# Minibinder substitutions against a Bacillus minor capsid protein

The target is a minor capsid protein from Bacillus, possibly a single domain of it.

Target sequence: MIKFKVKAEMKGADKKLSKYHQAAQPIFSSEVLKDSNYYAPQHTGNLIASSQRSSDFERGKLVWDTEYAQRLYYNPQYNFSKDKNPNARGLWFEAAKSSFSGRWKKTLEALKKRYI

Starting binder: MSSKYLVIIAIVVKIIFAYLSLVLLTDPDDEEEIDKFIDKVLEIARKNEDDPDKVEEEAKKLL

In silico complex, binder last:
Amino acid sequence: MIKFKVKAEMKGADKKLSKYHQAAQPIFSSEVLKDSNYYAPQHTGNLIASSQRSSDFERGKLVWDTEYAQRLYYNPQYNFSKDKNPNARGLWFEAAKSSFSGRWKKTLEALKKRYI
Amino acid sequence: MSSKYLVIIAIVVKIIFAYLSLVLLTDPDDEEEIDKFIDKVLEIARKNEDDPDKVEEEAKKLL
Repeated sequence: MIKFKVKAEMKGADKKLSKYHQAAQPIFSSEVLKDSNYYAPQHTGNLIASSQRSSDFERGKLVWDTEYAQRLYYNPQYNFSKDKNPNARGLWFEAAKSSFSGRWKKTLEALKKRYI
Repeated sequence: MSSKYLVIIAIVVKIIFAYLSLVLLTDPDDEEEIDKFIDKVLEIARKNEDDPDKVEEEAKKLL
């Protein structure tokens, strides 16, 4: 008896979670992209522009699609120019996580209250 | 051709979003566990940096 009530309540929660995911996913993805690009190397701007062009916010896919993106990301010891972006570094998503993950949680909490 | 996408992020945000949504349903204040989860996903991405489908497949196992 209790198992059936729990399954029914979880299915109802799954529907609300699905609506929340559908509405919130692109907002969350866009915020994370912006925060990651706060730290992204900027020489010509092509790396950041590629992420805006190639990302799929509705599917939660952030993509930097230049030929050098992977090399710059995984070599944080490189000397990154600060002329265009004073915060430029490798591992720019991990830097954004360290700086902004609390705000990401707050964003999702606010969106949860709207839809759940 | 040696063109490479940085695919670790292509999948990771979706999985981080799914995890954070689950945490908000159960234990919304555990930021250390959130950091540990994200670090696990990043490690999977680093180990499979040329294979986004494998990153998604392996990271989903953490959920």

All structures and binding effects here are computed, not measured, and may be mistaken.

## The N-terminal loop and nearby helices

Trial 1 puts isoleucine in place of both Leu6 and Phe17, and asparagine in place of both Ser21 and Asp35. The predicted interaction loses strength against the parent sequence, here the starting binder. In the parent, Leu6 rests on target Trp64, and Phe17 lies among target His21, Ala24, Gln25, Phe28 and Leu108. Shrinking that ring may be costly, but the variant cannot be placed reliably, so the cause is uncertain.

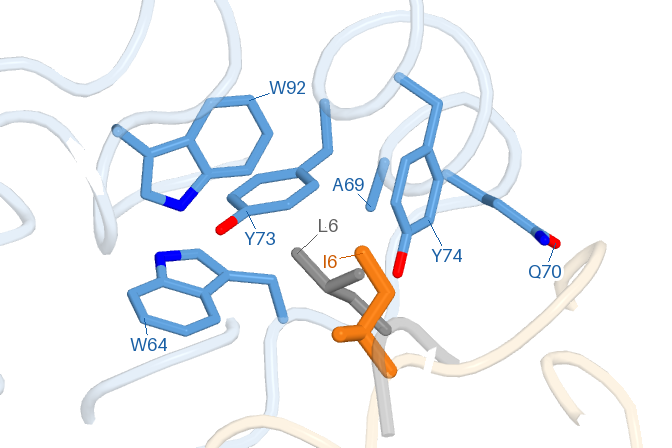
Isoleucine in place of Leu6 near target Trp64 and Tyr73, with the old side chain gray, the new one orange and target residues blue. Throughout, dashed lines are the polar contacts of just the one model drawn; the text counts only contacts that most of the models share.

Trial 2 introduces lysine in place of Val7 and arginine in place of Glu49, both in loops. Predicted affinity improves greatly. Val7 had no lasting contact, whereas Lys7 lies against target Gln70 and forms a backbone hydrogen bond with it. Arg49 keeps a hydrogen bond to Gln70 and also reaches target Tyr74, while binder Ile8 gains its own bond to Gln70. The two long side chains may help seat the loops, though their shares cannot be separated. Both are carried forward.

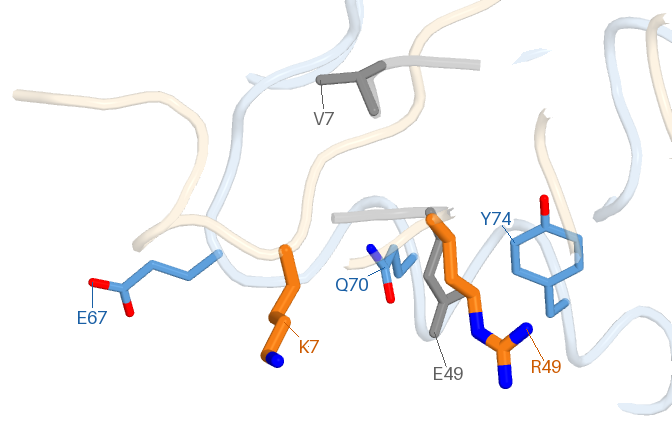
Lysine in place of Val7 and arginine in place of Glu49 near target Glu67, Gln70 and Tyr74, with the old binder laid onto the new pose.

Trial 3 combines valine in place of Ile8, methionine in place of Phe17, serine in place of Ala45 and asparagine in place of Arg46. With these, the binder is predicted to become much weaker. Val8 loses target Val63 and Met17 loses target Tyr20, while Asn46 still bonds to target Tyr74. These modest changes do not readily explain so large a decline.

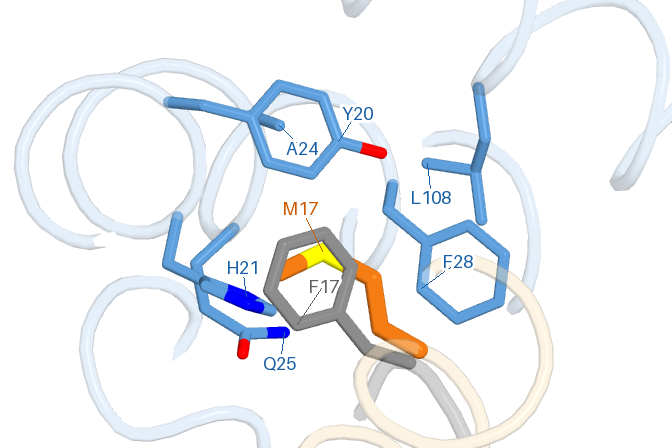
Methionine in place of Phe17 among target Tyr20, His21, Phe28 and Leu108.

Trial 4 tests phenylalanine in place of Tyr5. The complex is expected to form far less readily. Tyr5 makes no persistent contact, but Phe5 settles against target Gln70, Tyr73 and Tyr74. The binder shifts, and its Lys7 and Ile8 lose their hydrogen bonds to Gln70. In this pose, the new ring contacts appear to come at the expense of the loop's anchoring.

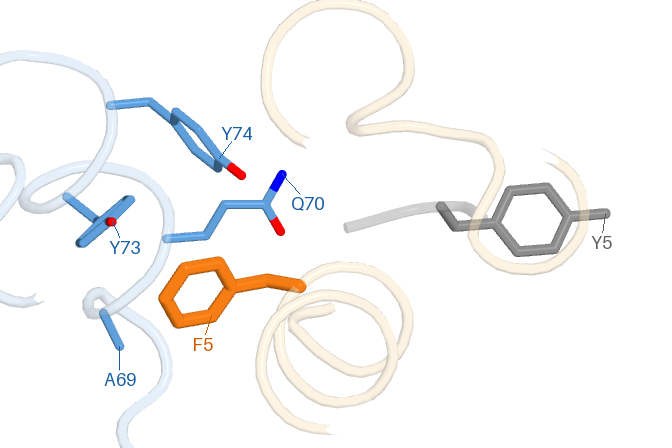
Phenylalanine in place of Tyr5 near target Gln70, Tyr73 and Tyr74, with the old binder laid onto the new pose.

## The strand and first helix

Trial 5 places tyrosine in place of Ala10, on the binder's strand. The mutant should bind more avidly than the parent sequence, according to the prediction. Alanine only grazes the target's strand, whereas tyrosine covers target Lys61 and Val63. A broad ring plausibly suits this surface because it can lie along the hydrocarbon stem of a lysine. Tyr10 is carried forward.

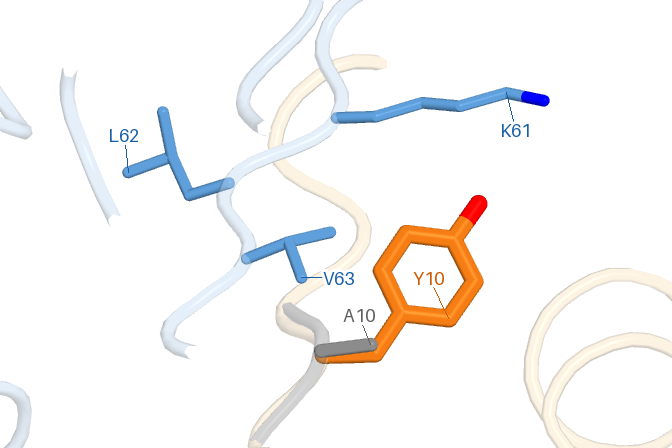
Tyrosine in place of Ala10 beside target Lys61, Leu62 and Val63.

Trial 6 pairs phenylalanine in place of Tyr5 with asparagine in place of Lys14. The modelled interaction keeps roughly the strength of the parent, which is retained. Asn14 preserves the backbone hydrogen bond with target Gly60 and adds a bond to the backbone of target Arg59. Phe5 stays off the target this time, suggesting that its earlier cost depended on the shifted pose.

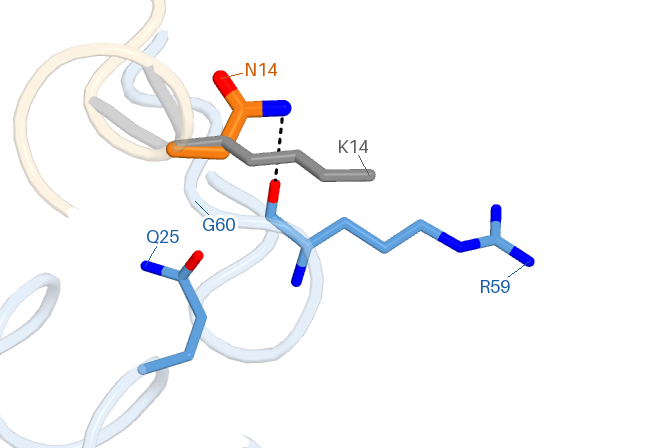
Asparagine in place of Lys14 near target Arg59 and Gly60.

Trial 7 introduces glutamine in place of Leu20, arginine in place of both Ile34 and Ile38, and threonine in place of Asp50. Predicted affinity worsens sharply. No trustworthy binding arrangement emerges, so only the parent's contacts offer clues. Leu20 covers target Phe28 and Leu108, a nonpolar surface probably ill suited to glutamine. Ile38 lies against target Lys97, which could repel an arginine, and Asp50 supplies a hydrogen bond to target Gln70.

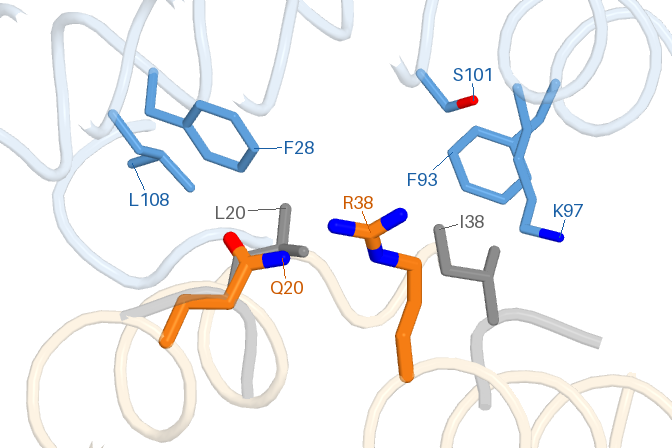
Glutamine in place of Leu20 and arginine in place of Ile38 near target Phe28, Lys97 and Leu108.

Trial 8 alters the first helix with asparagine in place of Lys14, methionine in place of Ile16, and glutamate in place of both Leu20 and Leu24. The result is a much weaker predicted binder. The pose moves, Asn14 leaves target Gly60 and Met16 loses target Phe93. Both glutamates make only marginal contact, where the leucines together covered target Phe28, Lys105, Leu108 and Glu109. Burying carboxylates against Phe28 and Leu108 is likely unfavorable, although no substitution is isolated.

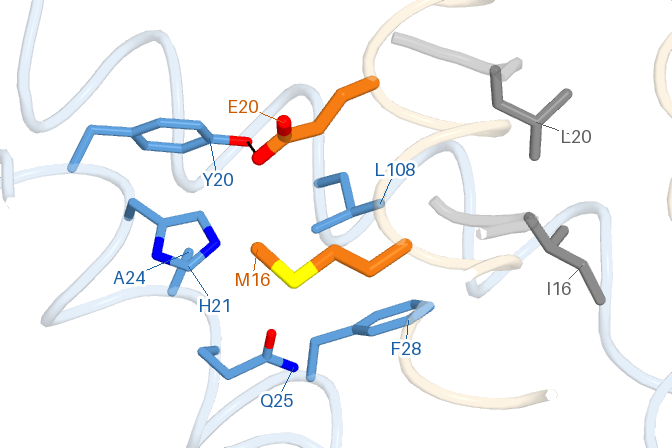
Methionine in place of Ile16 and glutamate in place of Leu20 near target Phe28 and Leu108, with the old binder laid onto the new pose.

Trial 9 uses tyrosine in place of Lys7, serine in place of Val13, threonine in place of Phe17 and glutamate in place of Asp35. The complex is predicted to form much less readily. The binder shifts and Tyr7 lets go of target Gln70. Ser13 gives up valine's contacts with target Phe28, Leu62 and Phe93, and Thr17 merely brushes target His21, while Glu35 keeps the salt bridge to target Lys97. Small polar side chains probably leave the hydrophobic center underfilled.

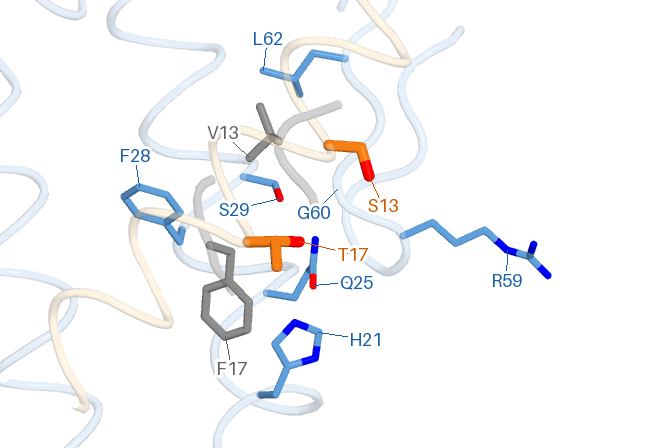
Serine in place of Val13 and threonine in place of Phe17 near target His21, Phe28, Gly60 and Leu62.

## The strand and both helical faces

Trial 10 combines methionine in place of Ile9, phenylalanine in place of both Leu20 and Leu42, and aspartate in place of Ala45. This mutant is expected to bind far less avidly. In a displaced pose, Met9 lacks isoleucine's backbone bond with target Trp64 and its contacts with target Ala69, Gln70 and Tyr74. Phe20 loses target Phe28, although Phe42 adds target Lys97. Asp45 bonds to Tyr74 but sits near the like charge of target Glu94. Poorer strand pairing and repulsion may both contribute.

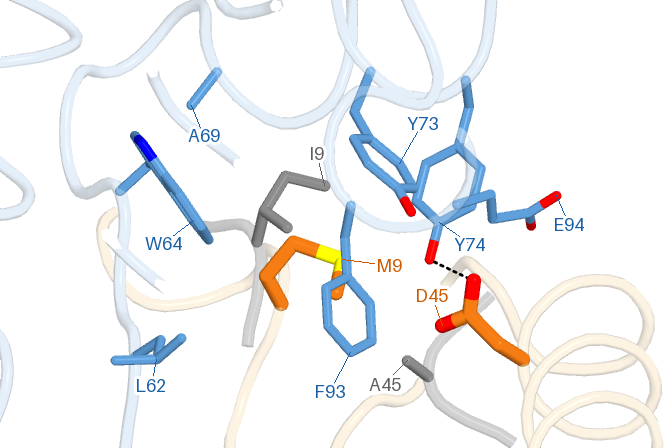
Methionine in place of Ile9 and aspartate in place of Ala45 near target Trp64, Tyr74 and Glu94.

Trial 11 tests lysine in place of Leu42, in the second helix. The predicted interaction loses considerable strength. Leucine touches target Phe93 and Glu94, whereas lysine forms a salt bridge with Glu94 and leaves Phe93. The ion pair may not repay the cost of bringing a charge to the edge of an aromatic patch.

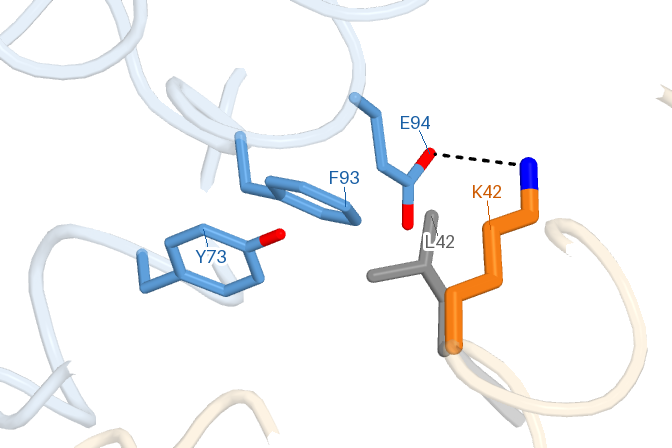
Lysine in place of Leu42 near target Tyr73, Phe93 and Glu94.

Trial 12 introduces tryptophan in place of Ile8 and phenylalanine in place of Tyr10. Computed affinity worsens. Trp8 keeps its contact with target Asp65 and its bond to target Gln70 but loses target Val63. Phe10 covers target Lys61 and Val63 as tyrosine does. The contacts leave open whether added bulk or the missing hydroxyl matters.

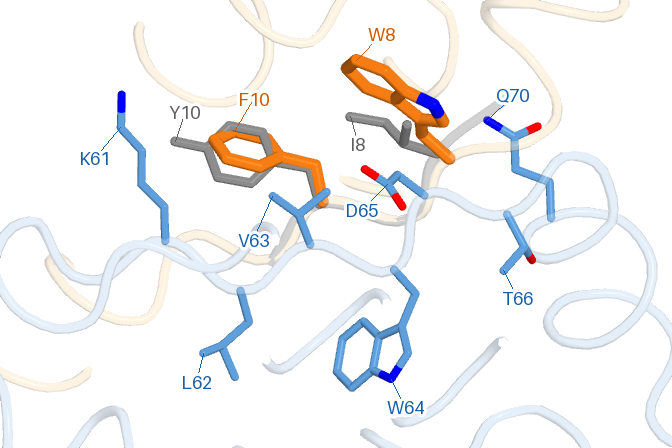
Tryptophan in place of Ile8 and phenylalanine in place of Tyr10 along target Lys61 to Thr66.

Trial 13 puts isoleucine in place of Tyr10 and glycine in place of Phe17. The binder becomes far weaker in the prediction. Ile10 holds target Val63 but not Lys61, and Gly17 all but vacates the pocket around target Phe28 and Leu108. Glycine probably leaves a cavity and may also loosen the helix.

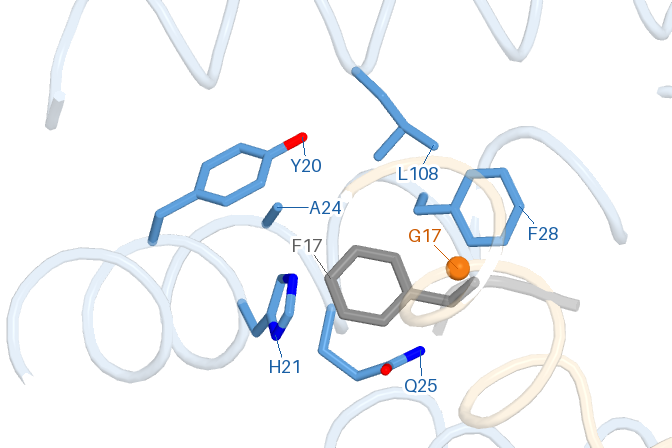
Glycine in place of Phe17 beside target Tyr20, His21, Phe28 and Leu108.

Trial 14 combines leucine in place of Phe17, isoleucine in place of Leu24, serine in place of Leu42 and aspartate in place of Glu56. The complex is expected to form about as readily, and the parent stays. Leu17 loses target Tyr20 and His21 but still meets Phe28 and Leu108, so a ring appears dispensable. Ile24 covers much the same surface as leucine, and Asp56 keeps the salt bridge to target Lys61. Ser42 loses target Phe93, which binder Ile38 now touches. The penalty for Lys42 therefore seems to involve more than that lost contact.

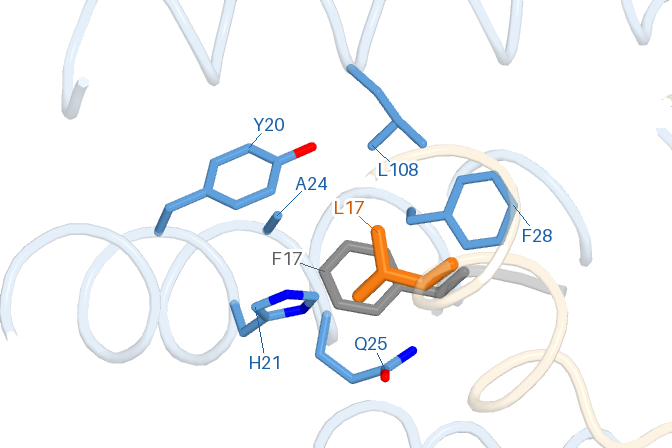
Leucine in place of Phe17 among target Ala24, Gln25, Phe28 and Leu108.

Trial 15 uses alanine in place of Ile11, threonine in place of Val12, arginine in place of Leu42 and isoleucine in place of Glu56. Binding is predicted to be far less avid. The variant's position is too uncertain to read contacts from it. In the parent, Ile11 pairs with the backbone of target Leu62 and joins Leu42 on target Phe93, while Glu56 bridges to target Lys61. Reduced cover on Phe93, a positive charge beside it and the lost salt bridge could each matter.

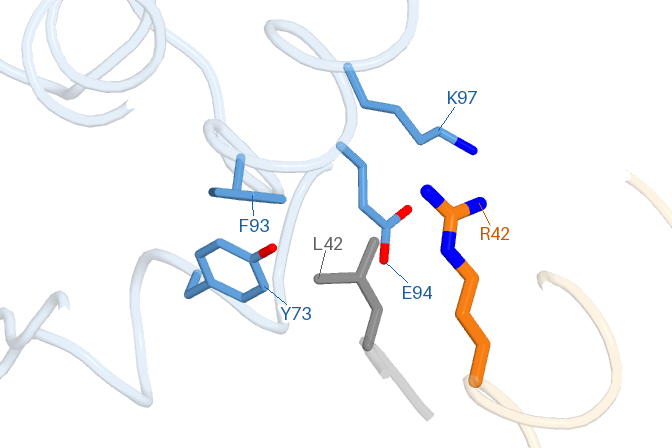
Arginine in place of Leu42 near target Phe93, Glu94 and Lys97, with the variant laid onto the earlier design's pose.

## The interface margins

Trial 16 introduces threonine in place of Ile8, proline in place of Val12, asparagine in place of Ser21 and lysine in place of Pro28. The predicted interaction gains strength over the parent sequence. Thr8 loses target Val63 but keeps Asp65 and Gln70, and Asn21 bonds to target Tyr20 as serine did. Pro12 and Lys28 have little or no contact. Binder Lys7 gains target Glu67, but several other contacts disappear, leaving the gain unexplained. Proline might stiffen the junction of strand and helix. All four substitutions are carried forward.

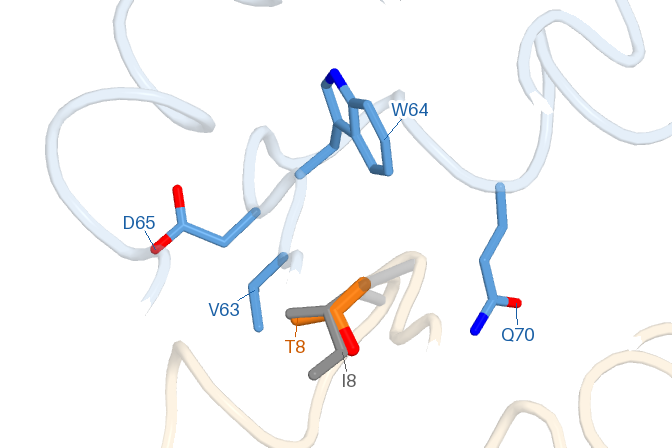
Threonine in place of Ile8 near target Val63, Asp65 and Gln70.

Trial 17 pairs aspartate in place of Pro12 with histidine in place of Ile34. Predicted affinity falls. Asp12, like proline, only skims target Gly60, and His34 makes fuller contact with target Lys105, while binder Lys7 loses target Glu67. Lost rigidity at position 12 is a possible cause, but it is not tested alone.

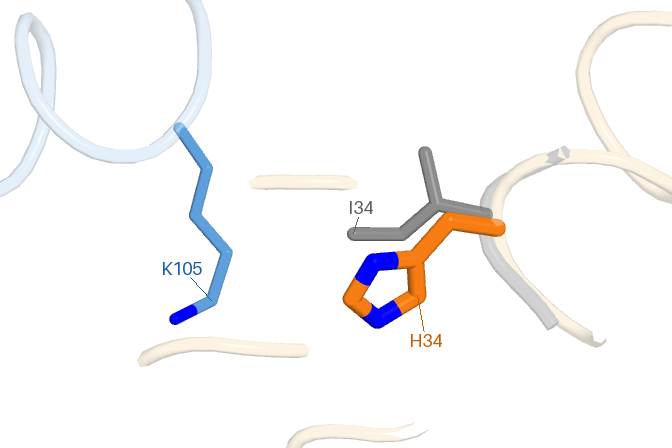
Histidine in place of Ile34 beside target Lys105.

Trial 18 puts phenylalanine in place of Tyr5 and glutamate in place of Leu25. The binder is predicted to be neither appreciably tighter nor weaker, so the parent is kept. Phe5 just reaches target Glu67. Glu25, like leucine, hardly meets target Lys112 and forms no salt bridge with it.

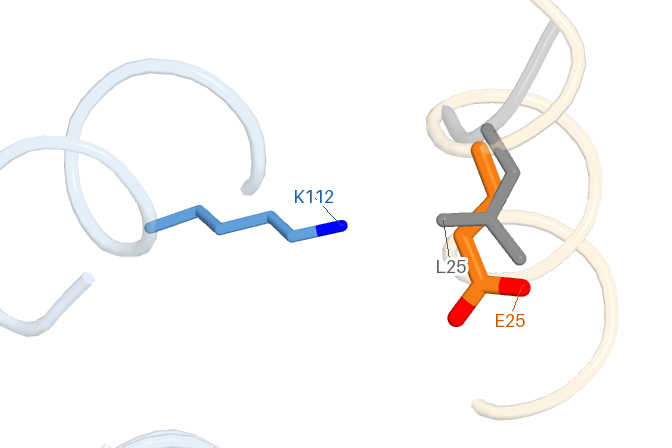
Glutamate in place of Leu25 beside target Lys112.

## The resulting design

The best design comes from trial 16 and also carries the substitutions of trials 2 and 5. It is predicted to bind far better than the starting binder, with a confidently modelled interface.

Final binder: MSSKYLKTIYIPVKIIFAYLNLVLLTDKDDEEEIDKFIDKVLEIARKNRDDPDKVEEEAKKLL

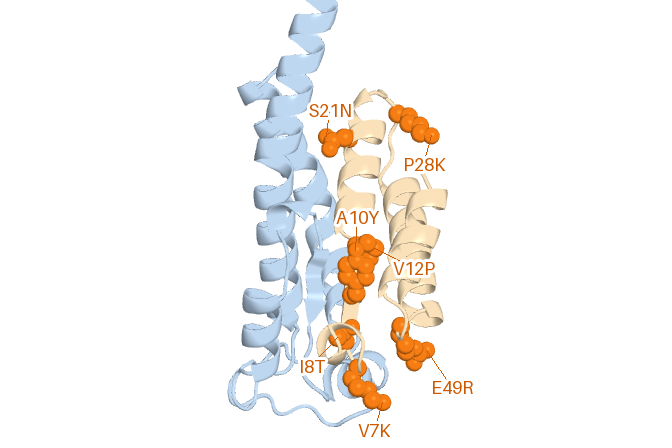
The whole final complex, with the target pale blue, the binder pale orange and side chains that differ from the start as orange spheres.

## What the target wants

The predictions favor a binder whose backbone pairs with target Gly60, Leu62 and Trp64. Along this stretch, they favor isoleucine at binder positions 9 and 11, and tyrosine at 10 over target Lys61. Binder Lys7 and Arg49, favored as a pair, join Thr8 and Asp50 in hydrogen bonding to target Gln70.

Target Phe28, Phe93 and Leu108 are best served in the models by nonpolar side chains at binder positions 13, 16, 17, 20 and 24. Position 17 takes phenylalanine or, in one combination, leucine. Position 42 takes leucine, with serine tolerated in that same combination. At the rim, the favored design sets acidic binder residues 35 and 39 against target Lys97, and 56 against target Lys61.

The predictions argue against positive charge at binder position 42. Less firmly, since these substitutions came in groups, they disfavor tiny or polar residues at 13 and 17, polar ones at 20 and 24, and an acid beside target Glu94. New contacts that displace the binder's loop from target Gln70 also appear best avoided.